Designing a nanobody against a DUF2750 protein

A histidine sits in a loop of the target, a DUF2750 domain-containing protein from Flavobacteriales, beside helices that mix glutamates with hydrophobic side chains. This is the site our nanobody faces. All structures and binding effects described here are predicted by computation, and none is measured.

Target sequence: MSQFIKEICQDQKVYLLTSEQGFAISYSEEFEYEDGSNLEVICFWSNTDLAEKAKRNQWANHTIDSIELNTFLEEWLFGMIEEVSLVGINFDETSKGEEQSPLDTILAIVHELNQSKSSLKLNHFENLEEIQKVTLELKQSFNQ

Starting nanobody: EVQLVESGGGLVQAGGSLRLSCVASGITFGLNYAAWYRQPPGNERDWVATIVTAVTSYADSVKGRFTVSRDNAKNTLYLQMNSLEPEDTATYYCWDQRTQIWGQGTLVTVSS

Predicted structure:
Amino acid sequence: MSQFIKEICQDQKVYLLTSEQGFAISYSEEFEYEDGSNLEVICFWSNTDLAEKAKRNQWANHTIDSIELNTFLEEWLFGMIEEVSLVGINFDETSKGEEQSPLDTILAIVHELNQSKSSLKLNHFENLEEIQKVTLELKQSFNQ
Amino acid sequence: EVQLVESGGGLVQAGGSLRLSCVASGITFGLNYAAWYRQPPGNERDWVATIVTAVTSYADSVKGRFTVSRDNAKNTLYLQMNSLEPEDTATYYCWDQRTQIWGQGTLVTVSS
């Protein structure tokens, strides 16, 4: 996680693999939906070298695209809460790697930006403090 | 076709209240991640409030006066505006994250 978070915050970009069918998806072996099916994992990379190495097997014909960090933070991660999807972090050529909740990924990004005193343009929140507050409230609601 | 239609705008005196509605059509799940914006006459569109599921966040200028809420059965997003000030005069828009669609806007005029 820390390499991923540091690199995306430094570059203010996140990479993904795309095709005509959509973006690169895997399925969690640890977590399931209510119906017993495996949770969807949406896969992201912190740099193009890692994304290129992951272009094997089912992802061989995918293209490397990028998302601005503010769009990733404000729209993708919060949207993934609604879809109940996981974040796949720097998955390797075997299509395996670290899985993380969107909420914990948001908190990690906010923490890193604050530590580095980096600014980020926001479109749907006042500031990073509000993003953190909303995210913590969402985490609390899921524990009840 | 997905559409968002705002309503409830009008002329109101300072200190008054209005309730805006944003009705979504062409979708079946409601507005789970949505926001309100406003565009004052001659100015850029400003963010007002965001709702993600049941969790809300507000611009500092409207905190304590405005409340966003949602009725999933009616596929409708609301903005309750209290203690209105002339500075709140604007065209108000709703926005839906999933579809990236904006409404047409509803004009609110607050007179002194």

Residues are numbered sequentially along each chain, without an antibody numbering scheme. Every replacement is in the nanobody, and each variant is built from and compared with the template, the best design so far.

With tryptophan in place of Tyr33 and tyrosine in place of Arg98, is predicted binding tightened or loosened? Greatly loosened, by the look of it. In the template, Tyr33 of CDR1 hydrogen-bonds to the backbone of the target's Glu74 and lies against Glu74 and Phe78, while Arg98 of CDR3 forms salt bridges with the target's Glu82 and Glu83. The variant cannot be placed reliably, but losing a positive charge beside these acids is a plausible cost.

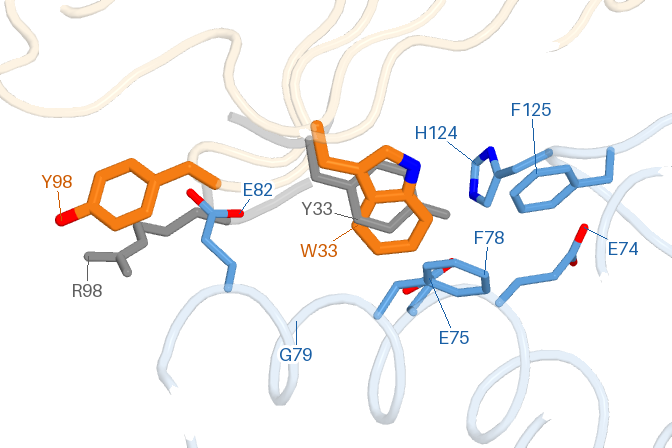
Tryptophan 33 and tyrosine 98 near the target's Glu74, Phe78 and Glu82, with old side chains gray, new ones orange and target residues blue. In every panel, a dashed line is a polar contact in that particular model; the text follows the consensus of the predictions, so the two can differ.

Would serine in place of Tyr33, with tyrosine in place of Trp95, make a stronger or a weaker candidate? Much weaker, the prediction suggests. Trp95 of CDR3 rests against the target's Glu75 and His124. No dependable binding arrangement emerges, perhaps because both replacements shrink large aromatic contacts.

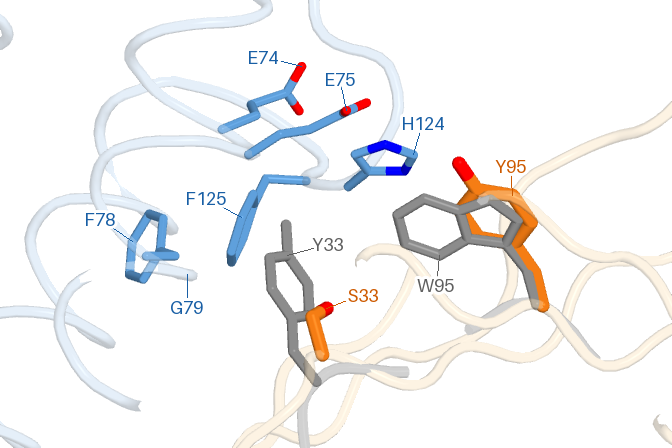
Serine 33 and tyrosine 95, overlaid on the template's pose, near the target's Glu75, Phe78 and His124.

Does histidine in place of Ala59, with asparagine in place of Gln97, improve predicted binding? Yes, greatly, and this variant becomes the template. Position 59 only grazes the target's Glu126 either way. In CDR3, Asn97 keeps the hydrogen bond to the backbone of the target's Glu75 and now also nestles against that residue, so the shorter amide may fit more snugly. Other contacts shift, including a lost salt bridge from framework Lys63 to the target's Glu130, and neither replacement can take sole credit.

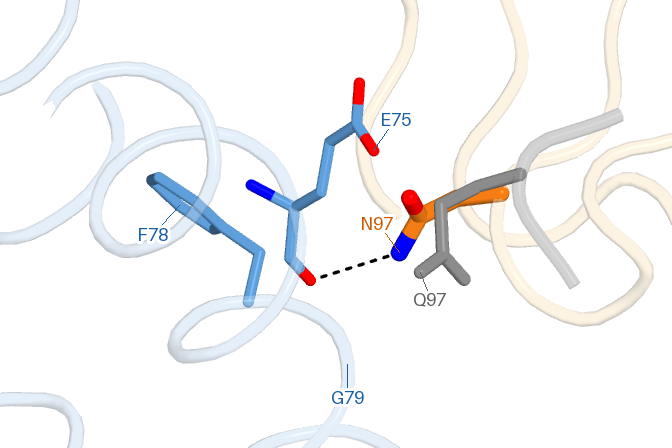
Asparagine in place of Gln97, near the target's Glu75, Phe78 and Gly79.

With arginine in place of Asn32, is modelled binding tightened or loosened? Seemingly neither, so the template stays. Both CDR1 side chains lean on the target's Glu82, and arginine forms no salt bridge there despite its charge. Elsewhere, Lys63 regains its salt bridge while Thr53 loses its packing against the target's Leu138.

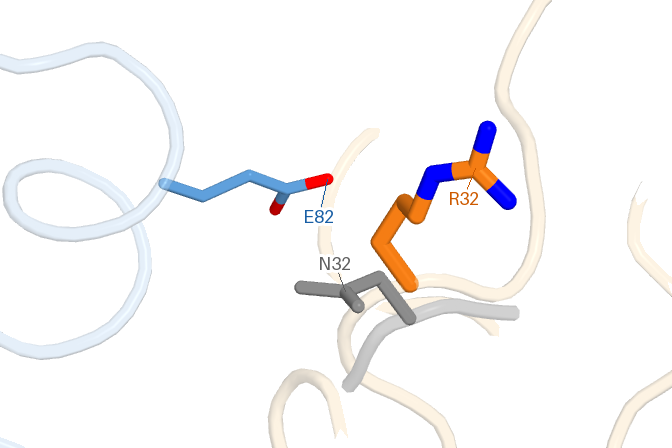
Arginine in place of Asn32, beside the target's Glu82.

Would tyrosine in place of Phe29, with valine in place of Ser57, give a stronger or a weaker binder? A far weaker one is predicted, with no trustworthy placement. Phe29 of CDR1 has no lasting target contact, whereas Ser57 of CDR2 hydrogen-bonds to the target's Glu130. Valine cannot make that bond, so it is the likelier culprit.

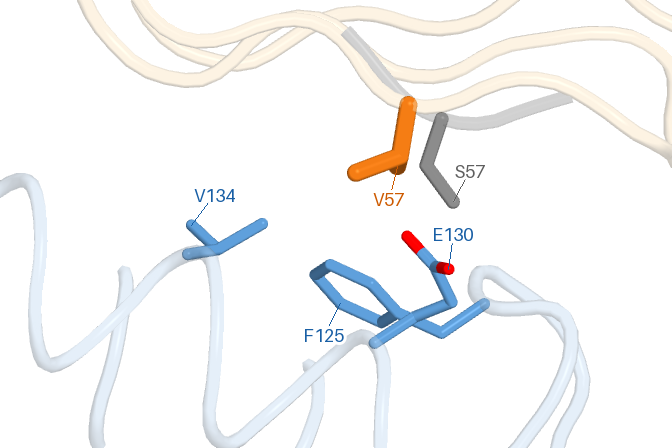
Valine in place of Ser57, near the target's Phe125, Glu130 and Val134.

Is binding expected to improve with phenylalanine in place of Thr50, glutamine in place of Trp95 and asparagine in place of Gln100? No, it declines sharply, and the complex becomes uncertain. Thr50 of CDR2 hydrogen-bonds to the backbone of the target's His124 and touches Phe125; phenylalanine is much bulkier and has no hydroxyl. Trp95's broad ring also goes, while Gln100 has little contact to lose.

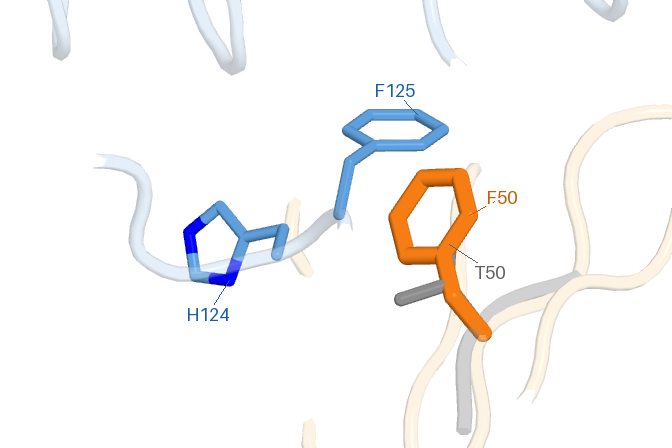
Phenylalanine in place of Thr50, overlaid on the template's pose, beside the target's His124 and Phe125.

With isoleucine in place of Ser57 and lysine in place of Arg98, does predicted binding tighten or loosen? It loosens a great deal, leaving no reliable arrangement to inspect. Lysine keeps the charge that faces the target's Glu82 and Glu83, but isoleucine removes the hydroxyl that bonds to its Glu130. Suspicion again falls on position 57.

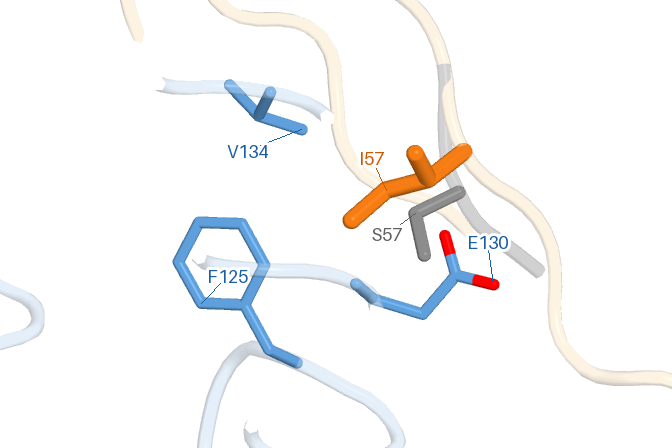
Isoleucine in place of Ser57, near the target's Phe125, Glu130 and Val134.

Would isoleucine in place of Val52, with alanine back in place of His59, make a stronger or a weaker candidate? Stronger, by prediction, and it becomes the template, keeping Asn97. In CDR2, Ile52 retains valine's contacts with the target's Phe78 and Leu138, though not Val134, and its extra carbon may fill this hydrophobic patch better. Ala59 still only brushes the target's Glu126, but neighboring Asp60 now makes a backbone hydrogen bond with that residue, and Lys63 pairs with the target's Glu130. Either replacement could be responsible.

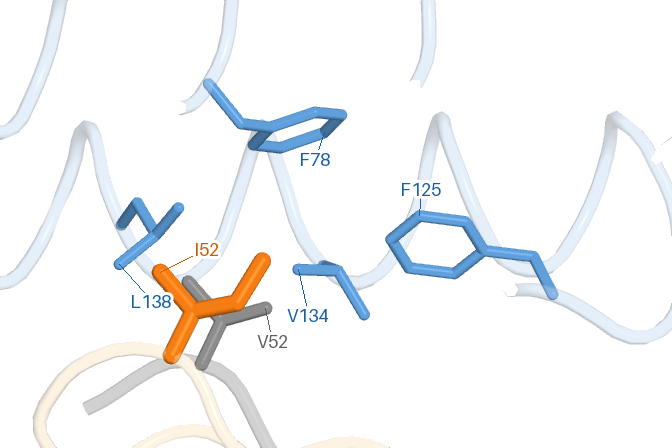
Isoleucine in place of Val52, among the target's Phe78, Phe125, Val134 and Leu138.

Does leucine in place of Thr50, with methionine in place of Val55, improve computed binding? No, it falls a long way. Leu50 still touches the target's Phe125 but cannot hydrogen-bond to the His124 backbone. Met55, also in CDR2, keeps the target's Glu137 and Leu138 but loses Val134, and Arg98 loses its salt bridge to the target's Glu82. Added hydrophobic bulk apparently does not make up for these losses.

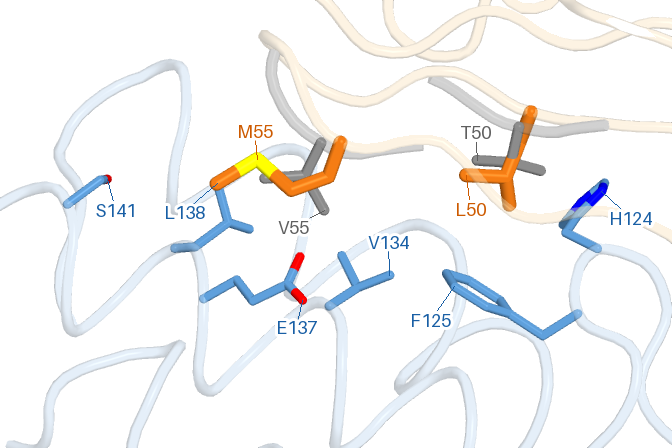
Leucine 50 and methionine 55 near the target's His124, Phe125, Val134 and Leu138.

With aspartate in place of Ala54, is binding tightened or loosened? Tightened, according to the prediction, and Asp54 joins the template. Neither side chain holds a steady contact with the target at this CDR2 position, so the contacts do not explain the gain.

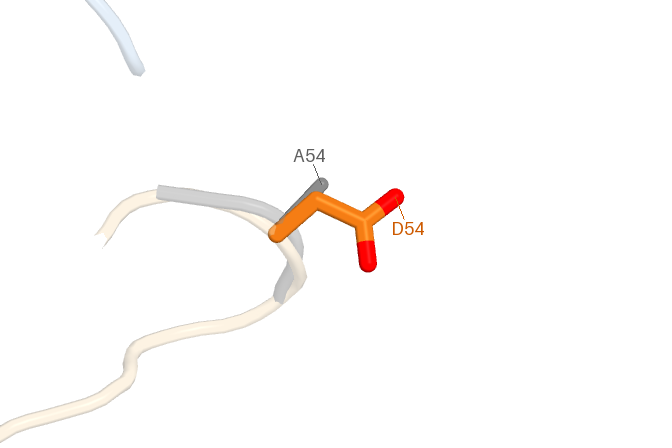
Aspartate in place of Ala54, with no target residue close enough to be drawn.

Would glutamine in place of Trp95 make a stronger or a weaker candidate? Much weaker, the modelling indicates. Tryptophan covers the target's Glu75 and His124, whereas glutamine only skims His124. Because this replacement comes alone, it is good evidence that the large ring matters, and it may account for much of the earlier decline involving Gln95.

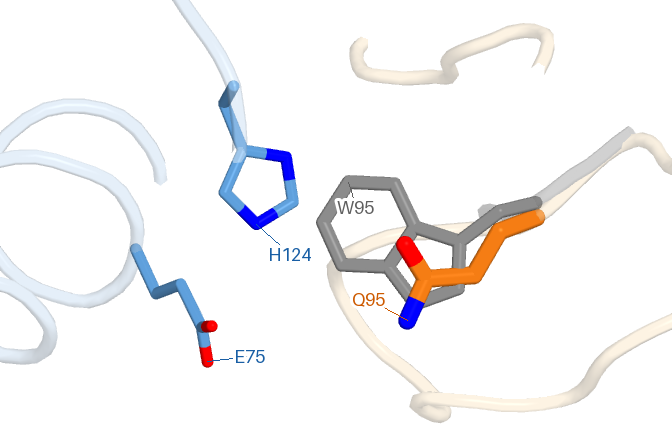
Glutamine in place of Trp95, beside the target's Glu75 and His124.

On the current template, does tryptophan in place of Tyr33, with tyrosine in place of Arg98, improve predicted binding? No, it drops steeply again, although this time the contacts can be read. Trp33 keeps the bond to the backbone of the target's Glu74 and the contact with Phe78, and it also reaches His124. Tyr98 hardly meets the target's Glu83, where arginine makes a salt bridge. The lost charge is the clearer explanation, though tryptophan's bulk may contribute.

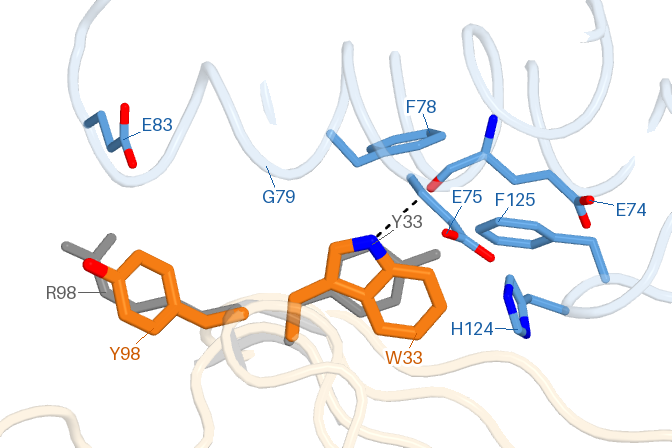
Tryptophan 33 and tyrosine 98 near the target's Glu74, Phe78, Glu83 and His124.

With glutamate in place of Tyr33, valine in place of Ile52 and arginine in place of Tyr58, is modelled binding tightened or loosened? Severely loosened, it seems, with no settled position on the target. Tyr58 of CDR2 is only marginally in contact, and valine has served at 52 before. Glu33 is the chief suspect, since it removes the ring against the target's Phe78 and brings negative charge toward its Glu74.

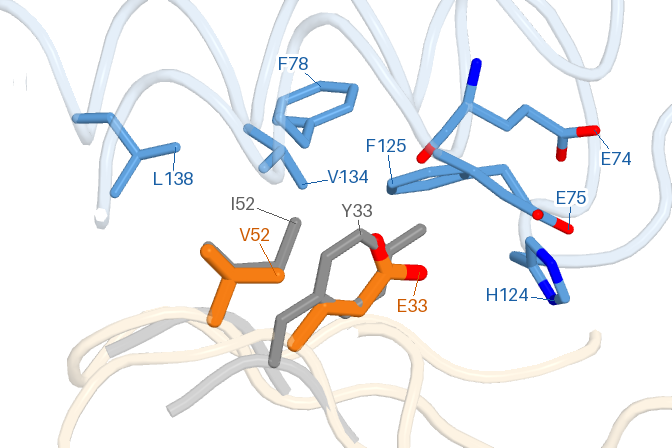
Glutamate 33 and valine 52, overlaid on the template's pose, near the target's Glu74, Phe78 and Leu138.

Would glutamate in place of Thr53, phenylalanine in place of Tyr58 and lysine in place of Arg98 make a stronger or a weaker candidate? Stronger, the computation suggests, and all three enter the template. In CDR2, Thr53 only grazes the target's Leu138, while the longer Glu53 lies against both Leu138 and Phe142, probably through its methylene groups. Phe58 remains peripheral, and Lys98 preserves the salt bridge to the target's Glu83. The new packing is a plausible but unisolated cause. Lysine is evidently tolerated here, which strengthens the case against Ile57 earlier.

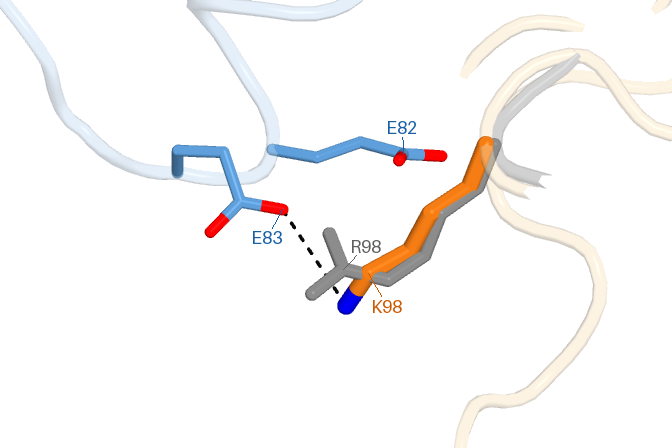
Lysine in place of Arg98, near the target's Glu82 and Glu83.

Does glycine in place of Ile52, with threonine in place of Ser57, improve expected binding? No, it worsens greatly, and no credible arrangement is found. Glycine removes the side chain that meets the target's Phe78 and Leu138. Threonine keeps a hydroxyl for the target's Glu130, but its branch might crowd Phe125, which serine touches. The two effects cannot be separated.

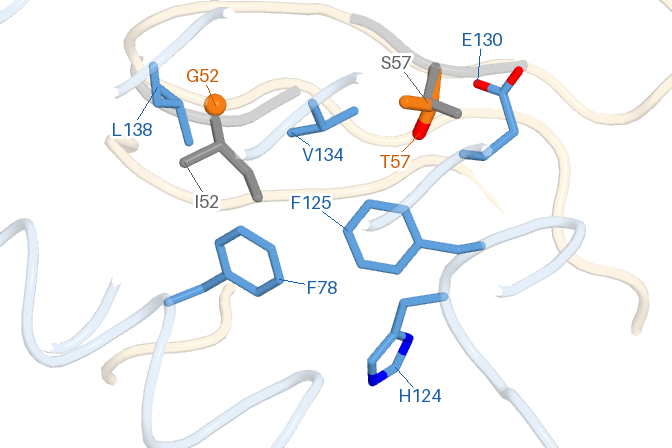
Glycine 52 and threonine 57, overlaid on the template's pose, near the target's Phe78, Phe125, Glu130 and Leu138.

The best design overall carries Ile52, Glu53, Asp54, Phe58, Asn97 and Lys98. It is predicted to bind far better than the starting nanobody, and its interface is modelled with confidence.

Final nanobody: EVQLVESGGGLVQAGGSLRLSCVASGITFGLNYAAWYRQPPGNERDWVATIIEDVTSFADSVKGRFTVSRDNAKNTLYLQMNSLEPEDTATYYCWDNKTQIWGQGTLVTVSS

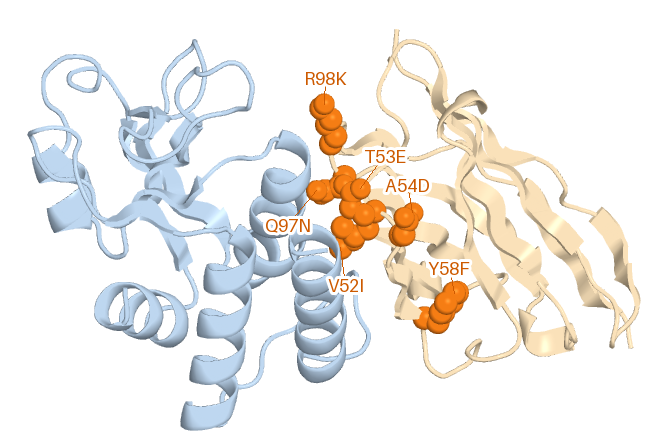
The whole final complex, with the target pale blue, the nanobody pale orange and side chains that differ from the start as orange spheres.

The predictions favor a binder that grips the target's loop around His124. Framework Tyr37 and Trp47, never varied, join Thr50 in hydrogen-bonding to this loop, and Trp95 lies against the histidine. Along the target's helices, they favor tyrosine at 33 against Glu74 and Phe78, a short amide at 97 against Glu75, and a positive charge at 98 for Glu83. The target's hydrophobic patch suits branched aliphatic side chains at 52 and 55, with a longer side chain at 53 reaching Phe142, while serine at 57 supplies a small partner for its Glu130. Aspartate at 54 is favored without an evident contact.

They argue against shrinking the rings at 33 and 95, putting hydrophobic side chains at 50 or 57, stripping the side chain from 52, and removing the charge at 98. Of these cautions, only the one about Trp95 rests on a replacement made alone; the others are inferred from combinations.